Mutating a nanobody against Yersinia enterocolitica flagellar protein FlhE

Target, FlhE: SGSWVADDIGITQSVRGVAISAKPLQSPVALAQDNARIVSISWRYQLMSAAPDGLQVKLCTPTRCMPLEGGSGLSRGLAGEAAATQLTFIYFIAGKGRVNPPLQVINHQVIVNYR

Starting binder, a nanobody numbered sequentially: QVQLQESGGGLVQPGSSLRLSCAASGFTFSSYMMHWVRQAPGKGPEWVSIISSKGGRGNYATSVKGRFSISRDNPSKTLYLQMNSLRPEDSAVYYCARDRLFLTGPIPPIDSLDYRGQGTQVTVSS

The predicted pose of the binder on its target:
């Protein structure tokens, strides 16, 4: 068992209706076993201002996504995925038109627990 | 012990540049996101900038975006803030701060930070 942590600066999105993917996160160090599997993920993202109405955030492996509720949490929604996987935050704001002020994600972080 | 020591402040004229440094010790510097915050007399702390644990691009408060640049050198455990086109409203004590690894619930960026050391004074006046 074990865990890894990764973080990055988030994205800026000024329009509704267009999903934007952040740079993928991955373990900063090689895992001892290539067959380790995710048990749970602690995650957060922090915004420059209040979340716009209709904001939807997901955390995805290459094979599936889990929705994120709120600015931080702990979830088993990606349990069973490879622990060495890349994880991508994806931001989407429902509706049409521009977002004012723009969605500006200051940072996002994951702590991946695996076995 | 976690220690953060800021340096590089001074008294300068408007339009000048300064480069602040923050020397870190007592923790695995490369594992933490790092921030700059500032506090002017009689005001609350104001978040200025963040950089990821790996470095690269930063994020900035609207008041400094385009003028300030955050960077880090993980081998030397040093964080930097390049401040260009300084204005009188940039006058403050500047602190570097470590972001916490664990979060429970939503918290504002300023509240996720550790403060260490005494800061470095930047004064912009003619």

Every structure and effect described here is a prediction, and none comes from measurement.

1. Binder Pro106, in CDR3, grazes target Ser72. Does p.Pro106Asn lose or gain affinity relative to the starting sequence? Neither is predicted, so the start remains the working design. Asn106 rests against target Gly71, apparently trading one minor contact for another.

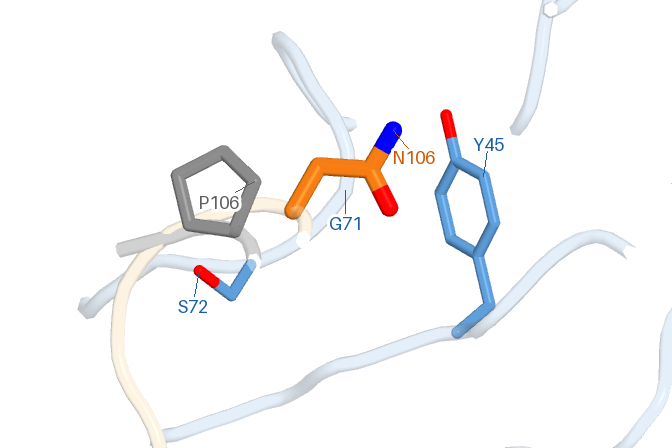
Close-up of p.Pro106Asn, with the old side chain gray, the new one orange, and target Tyr45, Gly71 and Ser72 blue. Each close-up shows one of several predicted models, with close polar atoms joined by dashes; the text follows the consensus of the predictions, so the two can differ.

2. Binder Gly55, in CDR2, has no stable target contact. What binding outcome is expected of p.Gly55Asn? Binding is likely impaired. Asn55 hydrogen-bonds to target Asp8, but binder Asn59 loses a bond to target Val105 and its packing on Ile106, which may outweigh the gain.

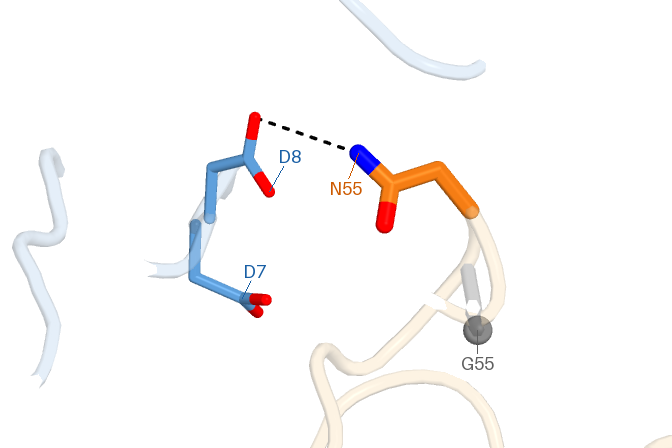
Mutation p.Gly55Asn with target Asp7 and Asp8.

3. CDR2 Lys54 brushes target Asp7. In CDR3, Leu103 lies against target Arg44, Thr104 has no steady partner and Pro106 grazes target Ser72. Is complex formation favoured or disfavoured by p.Lys54Ile/p.Leu103Pro/p.Thr104Ser/p.Pro106Asn? Probably disfavoured, in the model. Pro103 meets target Ser42, Trp43 and Ser72, while Ser104 and Asn106 bond to target Arg44 and Gly71, respectively. Binder Gly105 loses its backbone bond to target Ser72, but no single cause emerges.

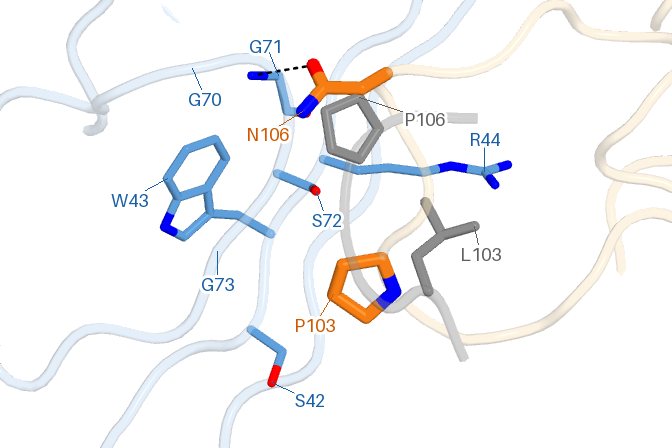
Mutations p.Leu103Pro/p.Pro106Asn with target Ser42 to Arg44 and Gly70 to Gly73.

4. The backbone of CDR3 Ile107 hydrogen-bonds to target Gln46. Would swapping in p.Ile107Asn be an upgrade for binding? No, the prediction is more of a wash. Asn107 keeps the bond, presumably because a backbone contact depends little on the side chain.

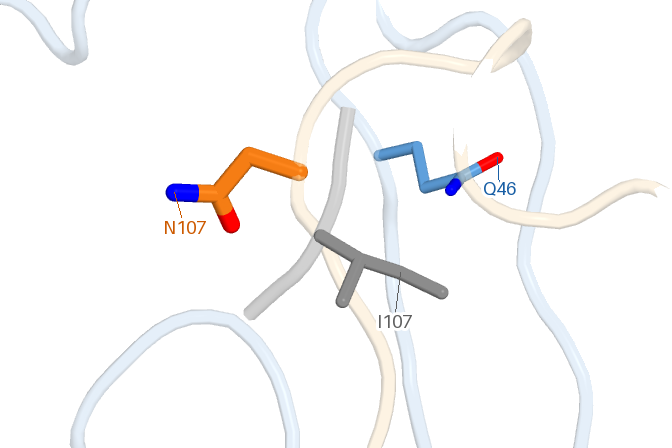
Mutation p.Ile107Asn with target Gln46.

5. CDR2 Ser52 sits against target Asp8. In CDR3, Asp99 forms a salt bridge with target Arg44, Ile107 bonds to target Gln46 and Pro109 leans on target Ile106. Does p.Ser52Val/p.Asp99Gln/p.Ile107Tyr/p.Pro109Thr lose or gain affinity? It is predicted to lose affinity. Val52 reaches target Asp8 and Ile9, but the three new CDR3 residues only skim FlhE. Their lost interactions are plausible causes, though they cannot be separated.

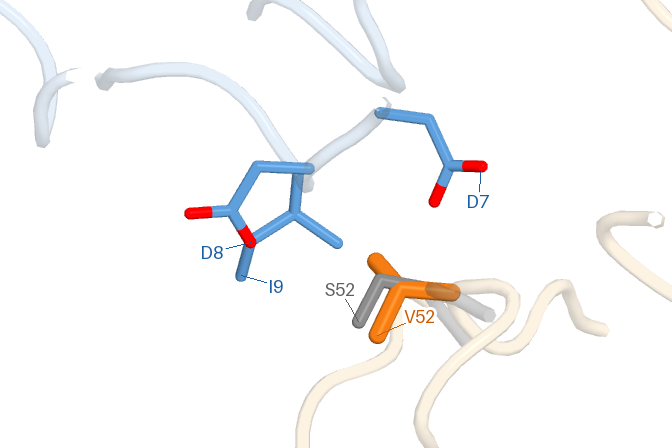
Mutation p.Ser52Val with target Asp7, Asp8 and Ile9.

6. In CDR3, Asp99 pairs with target Arg44, Arg100 brushes target Arg44 and Gln109, and Phe102 and Pro109 rest on target Ile111 and Ile106, respectively. What is expected of p.Asp99Ile/p.Arg100Ser/p.Phe102Ile/p.Pro109Leu? Binding is likely greatly impaired. Ser100 and Ile102 make backbone bonds to target Arg44, and Leu109 contacts target Gln46 and Ile106. These seem poor compensation for losing the salt bridge and binder Asn59's hold on target Ile106.

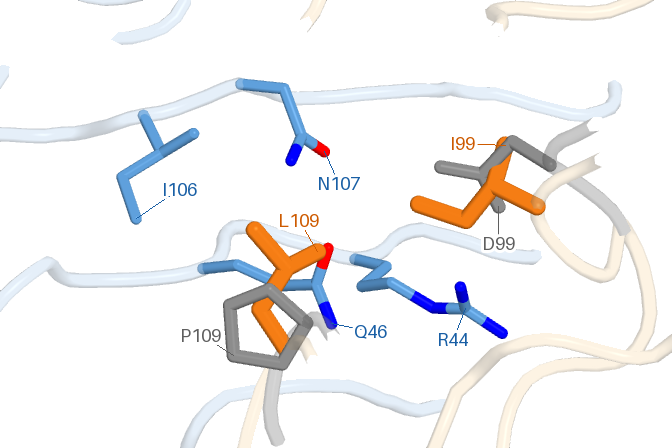
Mutations p.Asp99Ile/p.Pro109Leu with target Arg44, Gln46, Ile106 and Asn107.

7. CDR1 Met33 nestles against target Asp7, Asn107 and Gln109. Is complex formation favoured or disfavoured by p.Met33Arg? Strongly disfavoured, by prediction. The model cannot place this variant reliably, so its contacts are unknown. A longer, charged side chain may not fit where neutral methionine does, even with an aspartate nearby.

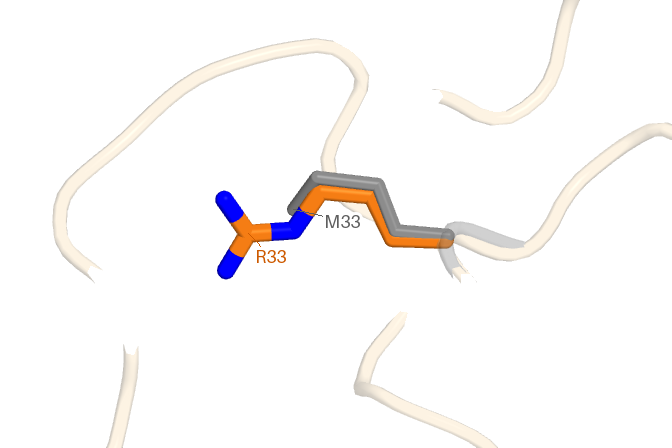
Mutation p.Met33Arg, with the old binder laid onto the new pose and no target residue drawn.

8. CDR3 Arg100 only skims target Arg44 and Gln109. Would p.Arg100Thr be an upgrade? No, a predicted downgrade. Thr100 skims the same residues, while binder Asn59 loses its packing on target Ile9 and its bond to Ile106. Arginine may therefore help indirectly, by supporting the shape of the loops.

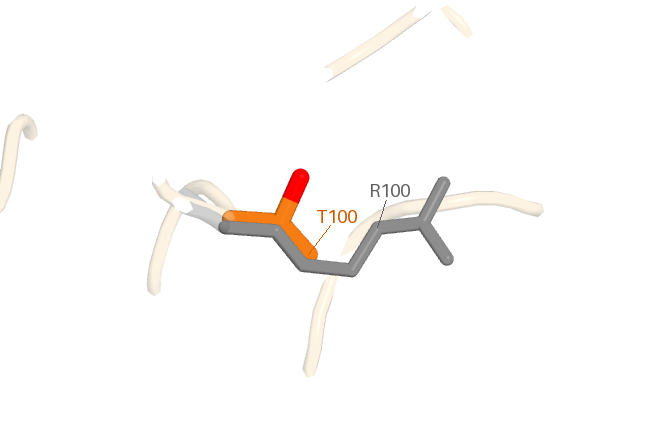
Mutation p.Arg100Thr, with no target residue drawn.

9. CDR1 Met33 contacts target Asp7, Asn107 and Gln109, and CDR2 Ser53 hydrogen-bonds to that aspartate. In CDR3, Leu103 lies on target Arg44 and Pro106 grazes target Ser72. Does p.Met33Gln/p.Ser53Tyr/p.Leu103Trp/p.Pro106Asn lose or gain affinity? It loses a great deal of predicted affinity, and no dependable binding arrangement emerges. The bulky aromatics or the missing methionine could be responsible.

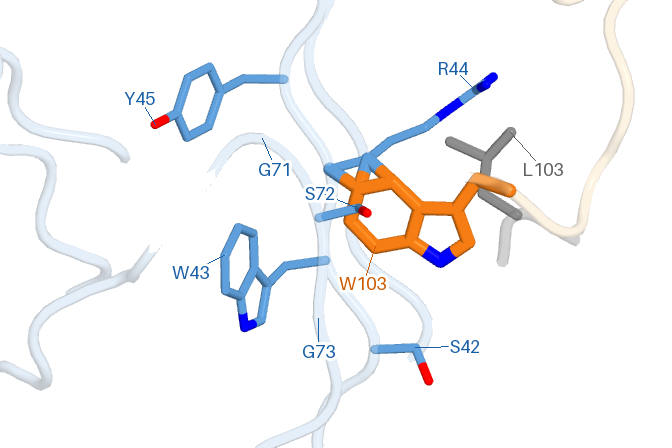
Mutation p.Leu103Trp with target Ser42 to Tyr45 and Gly71 to Gly73.

10. CDR2 Gly58 lightly touches target Ile9. What binding outcome is expected of p.Gly58Ala? Binding is likely severely impaired. The modelled complex is too uncertain to supply contacts. Perhaps there is no room for a methyl group, or the backbone needs a conformation that suits only glycine.

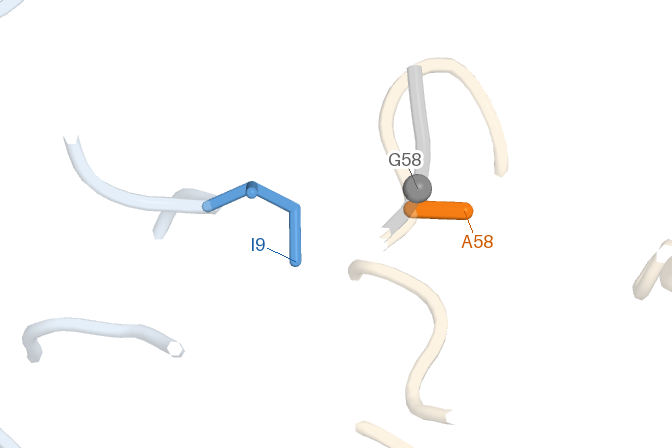
Mutation p.Gly58Ala with target Ile9.

11. CDR3 Asp99 pairs its negative charge with target Arg44. Is complex formation favoured or disfavoured by p.Asp99Glu? It is computed to be strongly disfavoured. Glu99 keeps the salt bridge, yet binder Trp47 and Asn59 lose their packing against target Ile106. The extra methylene may shift the binder, suggesting that length matters as well as charge.

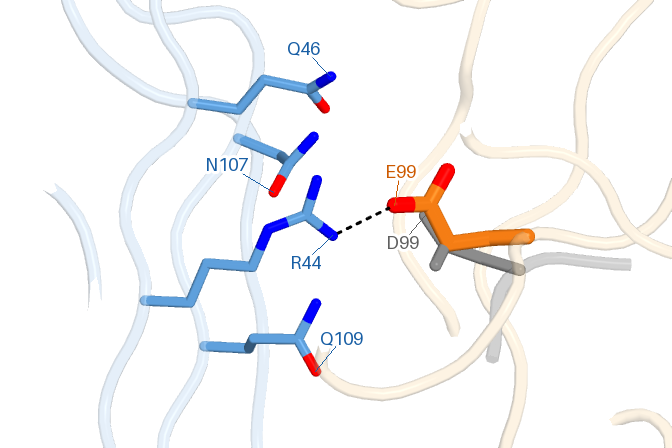
Mutation p.Asp99Glu with target Arg44, Gln46, Asn107 and Gln109.

12. CDR3 Leu103 lies against target Arg44. Would p.Leu103Pro alone be an upgrade? No, it is modelled as a wash. Pro103 keeps that contact, and binder Phe102 reaches target Val5, although some packing on target Ile106 and Gln109 disappears. The loop seems to tolerate proline's rigid ring.

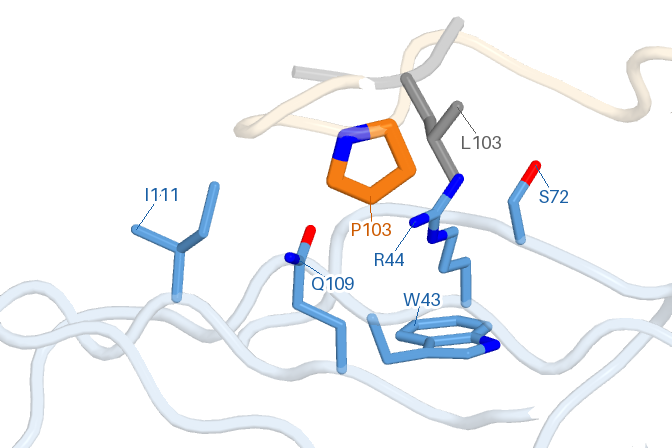
Mutation p.Leu103Pro with target Trp43, Arg44, Ser72, Gln109 and Ile111.

13. CDR3 Phe102 rests on target Ile111. Does p.Phe102Leu lose or gain affinity? It gains slightly in predicted affinity and becomes the working design. Leu102 rests on the same isoleucine, so an aromatic ring seems unnecessary for this hydrophobic contact. The contacts do not explain the small gain.

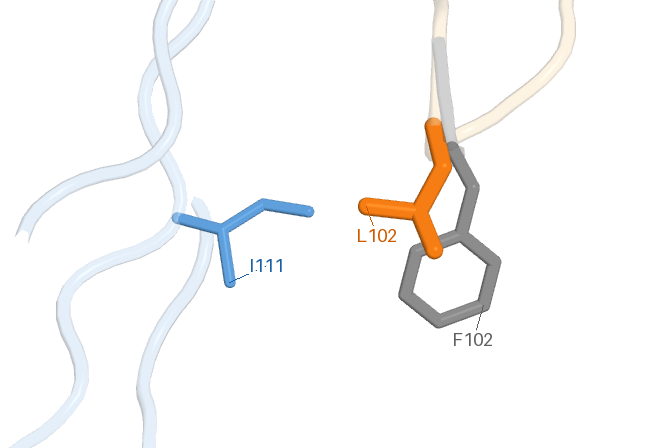
Mutation p.Phe102Leu with target Ile111.

14. CDR2 Gly55 still lacks a steady partner. What is expected of p.Gly55Arg relative to the new working design? Binding is likely comparable, and the variant is not kept. Arg55 forms a salt bridge with target Asp8 and bonds to the backbone of target Pro24. CDR3 loses contacts with target Gln46, Ser72 and Ile106, possibly cancelling the benefit.

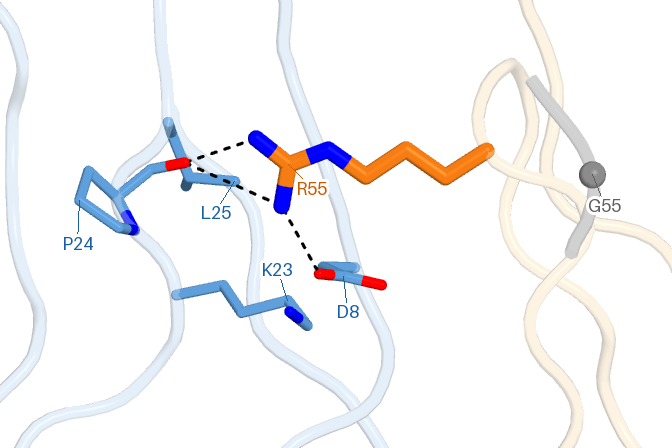
Mutation p.Gly55Arg, with the old binder laid onto the new pose, beside target Asp8, Lys23, Pro24 and Leu25.

15. CDR2 Gly55 and CDR3 Leu113 make no lasting target contact, binder Leu103 now only brushes target Arg44 and Ser72, and binder Pro106 grazes target Gly71 and Ser72. Is complex formation favoured or disfavoured by p.Gly55Arg/p.Leu103Pro/p.Pro106Asn/p.Leu113Val? Favoured, in the model, and all four mutations join the working design. Arg55 again engages target Asp8 and Pro24, Pro103 and Asn106 touch FlhE lightly, and Val113 has no steady partner. Binder Thr104 gains a bond to target Arg44. The CDR2 gains now come without the CDR3 losses, which may explain the result. No one mutation earns the credit, since the first three make little difference singly and the fourth is untested alone.

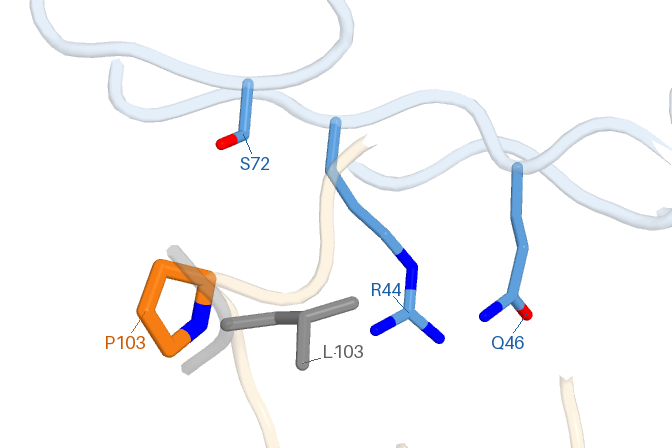
Mutation p.Leu103Pro with target Arg44, Gln46 and Ser72.

16. CDR3 Asp111 has no consistent contact with FlhE. Would swapping in p.Asp111Ser be an upgrade? Yes, a slight predicted upgrade, and it is carried forward. Ser111 brushes target Gln46, binder Leu102 gains packing on target Gln109, and binder Thr104 loses its bond to target Arg44. A smaller, uncharged residue may let the loop settle a little better.

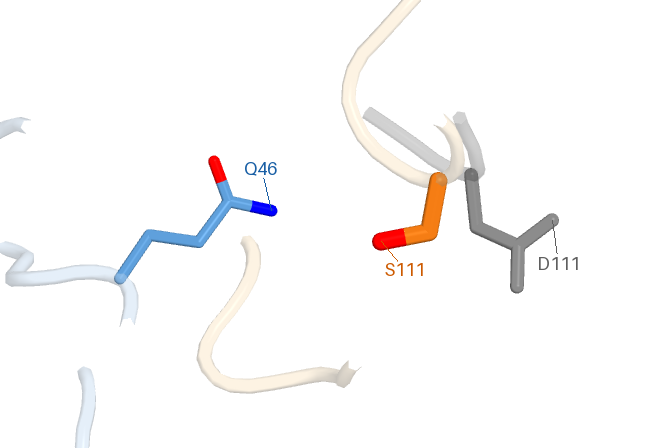
Mutation p.Asp111Ser with target Gln46.

17. CDR1 Ser31 grazes target Asp7, and CDR2 Lys54 leans on target Pro28. In CDR3, Thr104 skims target Arg44, Gln46 and Ser72, and Ser111 brushes that glutamine. Does p.Ser31Ile/p.Lys54Arg/p.Thr104Ser/p.Ser111Leu lose or gain affinity? Neither is predicted, and the working design stands. Arg54 keeps the proline contact and bonds to the backbone of target Val5, while the other new residues touch little or nothing. Binder Ser112 loses its bond to target Gln46, so gains and losses may balance.

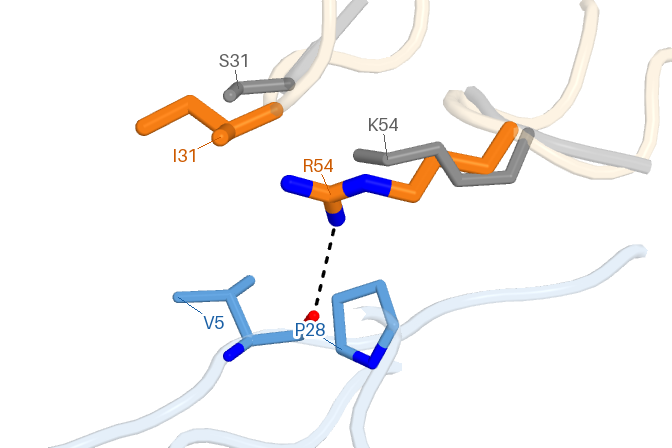
Mutations p.Ser31Ile/p.Lys54Arg with target Val5 and Pro28.

18. CDR3 Thr104 makes only glancing contact with target Arg44, Gln46 and Ser72. What is expected of p.Thr104Ser alone? Binding is likely comparable, and the mutation is not kept. Ser104 still skims target Arg44 and Gln46. Some packing is gained elsewhere, but threonine's methyl group appears to matter little.

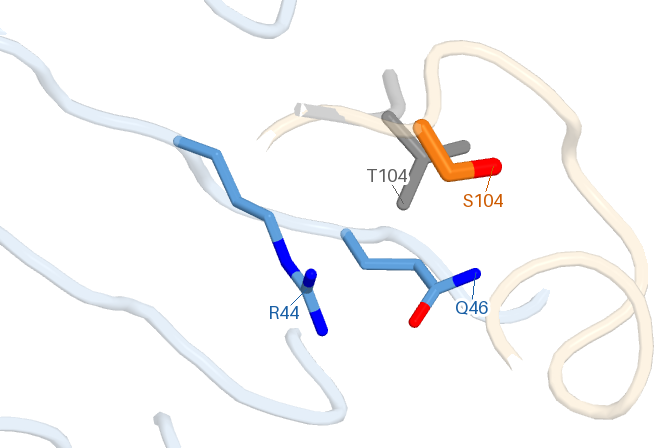
Mutation p.Thr104Ser with target Arg44 and Gln46.

19. CDR3 Ser112 hydrogen-bonds to target Gln46. Is complex formation favoured or disfavoured by p.Ser112Leu? Disfavoured, by prediction. Leu112 presses against the glutamine but has no hydroxyl to bond with it. Binder Leu102 also loses its packing on target Ser42, Trp43 and Arg44, which binder Pro103 only partly takes over. Both changes may contribute.

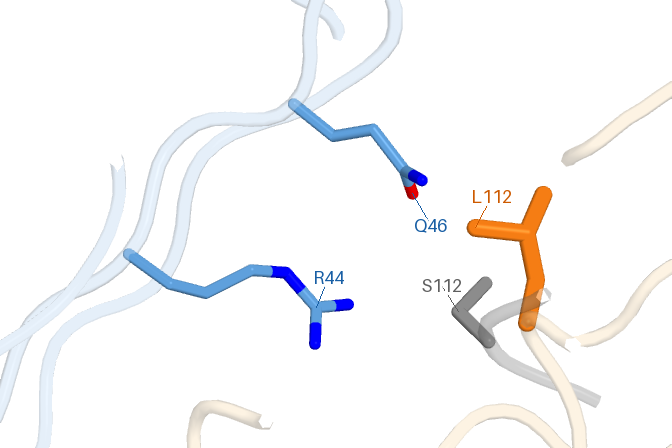
Mutation p.Ser112Leu with target Arg44 and Gln46.

The best design overall is variant 16, which carries p.Gly55Arg/p.Phe102Leu/p.Leu103Pro/p.Pro106Asn/p.Asp111Ser/p.Leu113Val. It is predicted to bind far better than the start, and its interface is modelled with confidence.

Final sequence: QVQLQESGGGLVQPGSSLRLSCAASGFTFSSYMMHWVRQAPGKGPEWVSIISSKRGRGNYATSVKGRFSISRDNPSKTLYLQMNSLRPEDSAVYYCARDRLLPTGNIPPISSVDYRGQGTQVTVSS

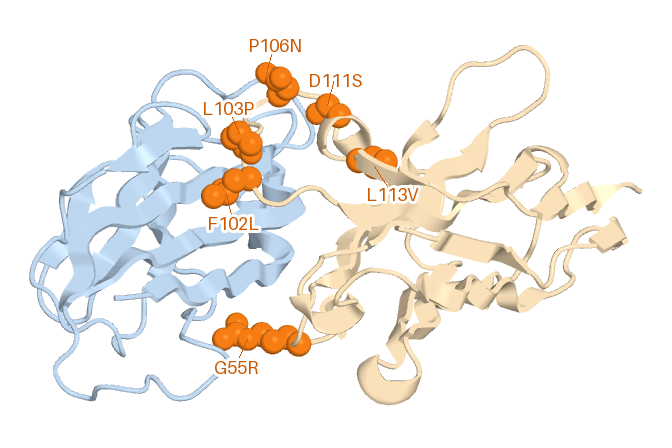
The whole final complex, with the target pale blue, the binder pale orange and the side chains that differ from the start as orange spheres.

The predictions favour a binder that preserves its fit against FlhE's strands. Binder Met33 offers a flexible, neutral side chain to target Asp7, Asn107 and Gln109, and binder Ser53 hydrogen-bonds to that aspartate. Hydrophobic binder Trp47 and Ile50 cover target Met48, Ile106 and Asn107, while binder Asn59 bonds to the backbone of target Val105 and Ile106. In CDR3, the model prefers short, acidic Asp99 opposite target Arg44, the hydroxyl of Ser112 opposite target Gln46 and, by slight margins, aliphatic Leu102 on target Ile111 and a small, neutral serine at binder position 111. Binder Arg55 reaches target Asp8 and Pro24, but accompanies a predicted gain only alongside CDR3 mutations.

The binder changes to avoid, on these predictions, are arginine at 33, asparagine at 55, even alanine at 58, the longer glutamate at 99, threonine for Arg100 and leucine at 112. A new contact is a poor guide to predicted binding when existing ones are lost to make it.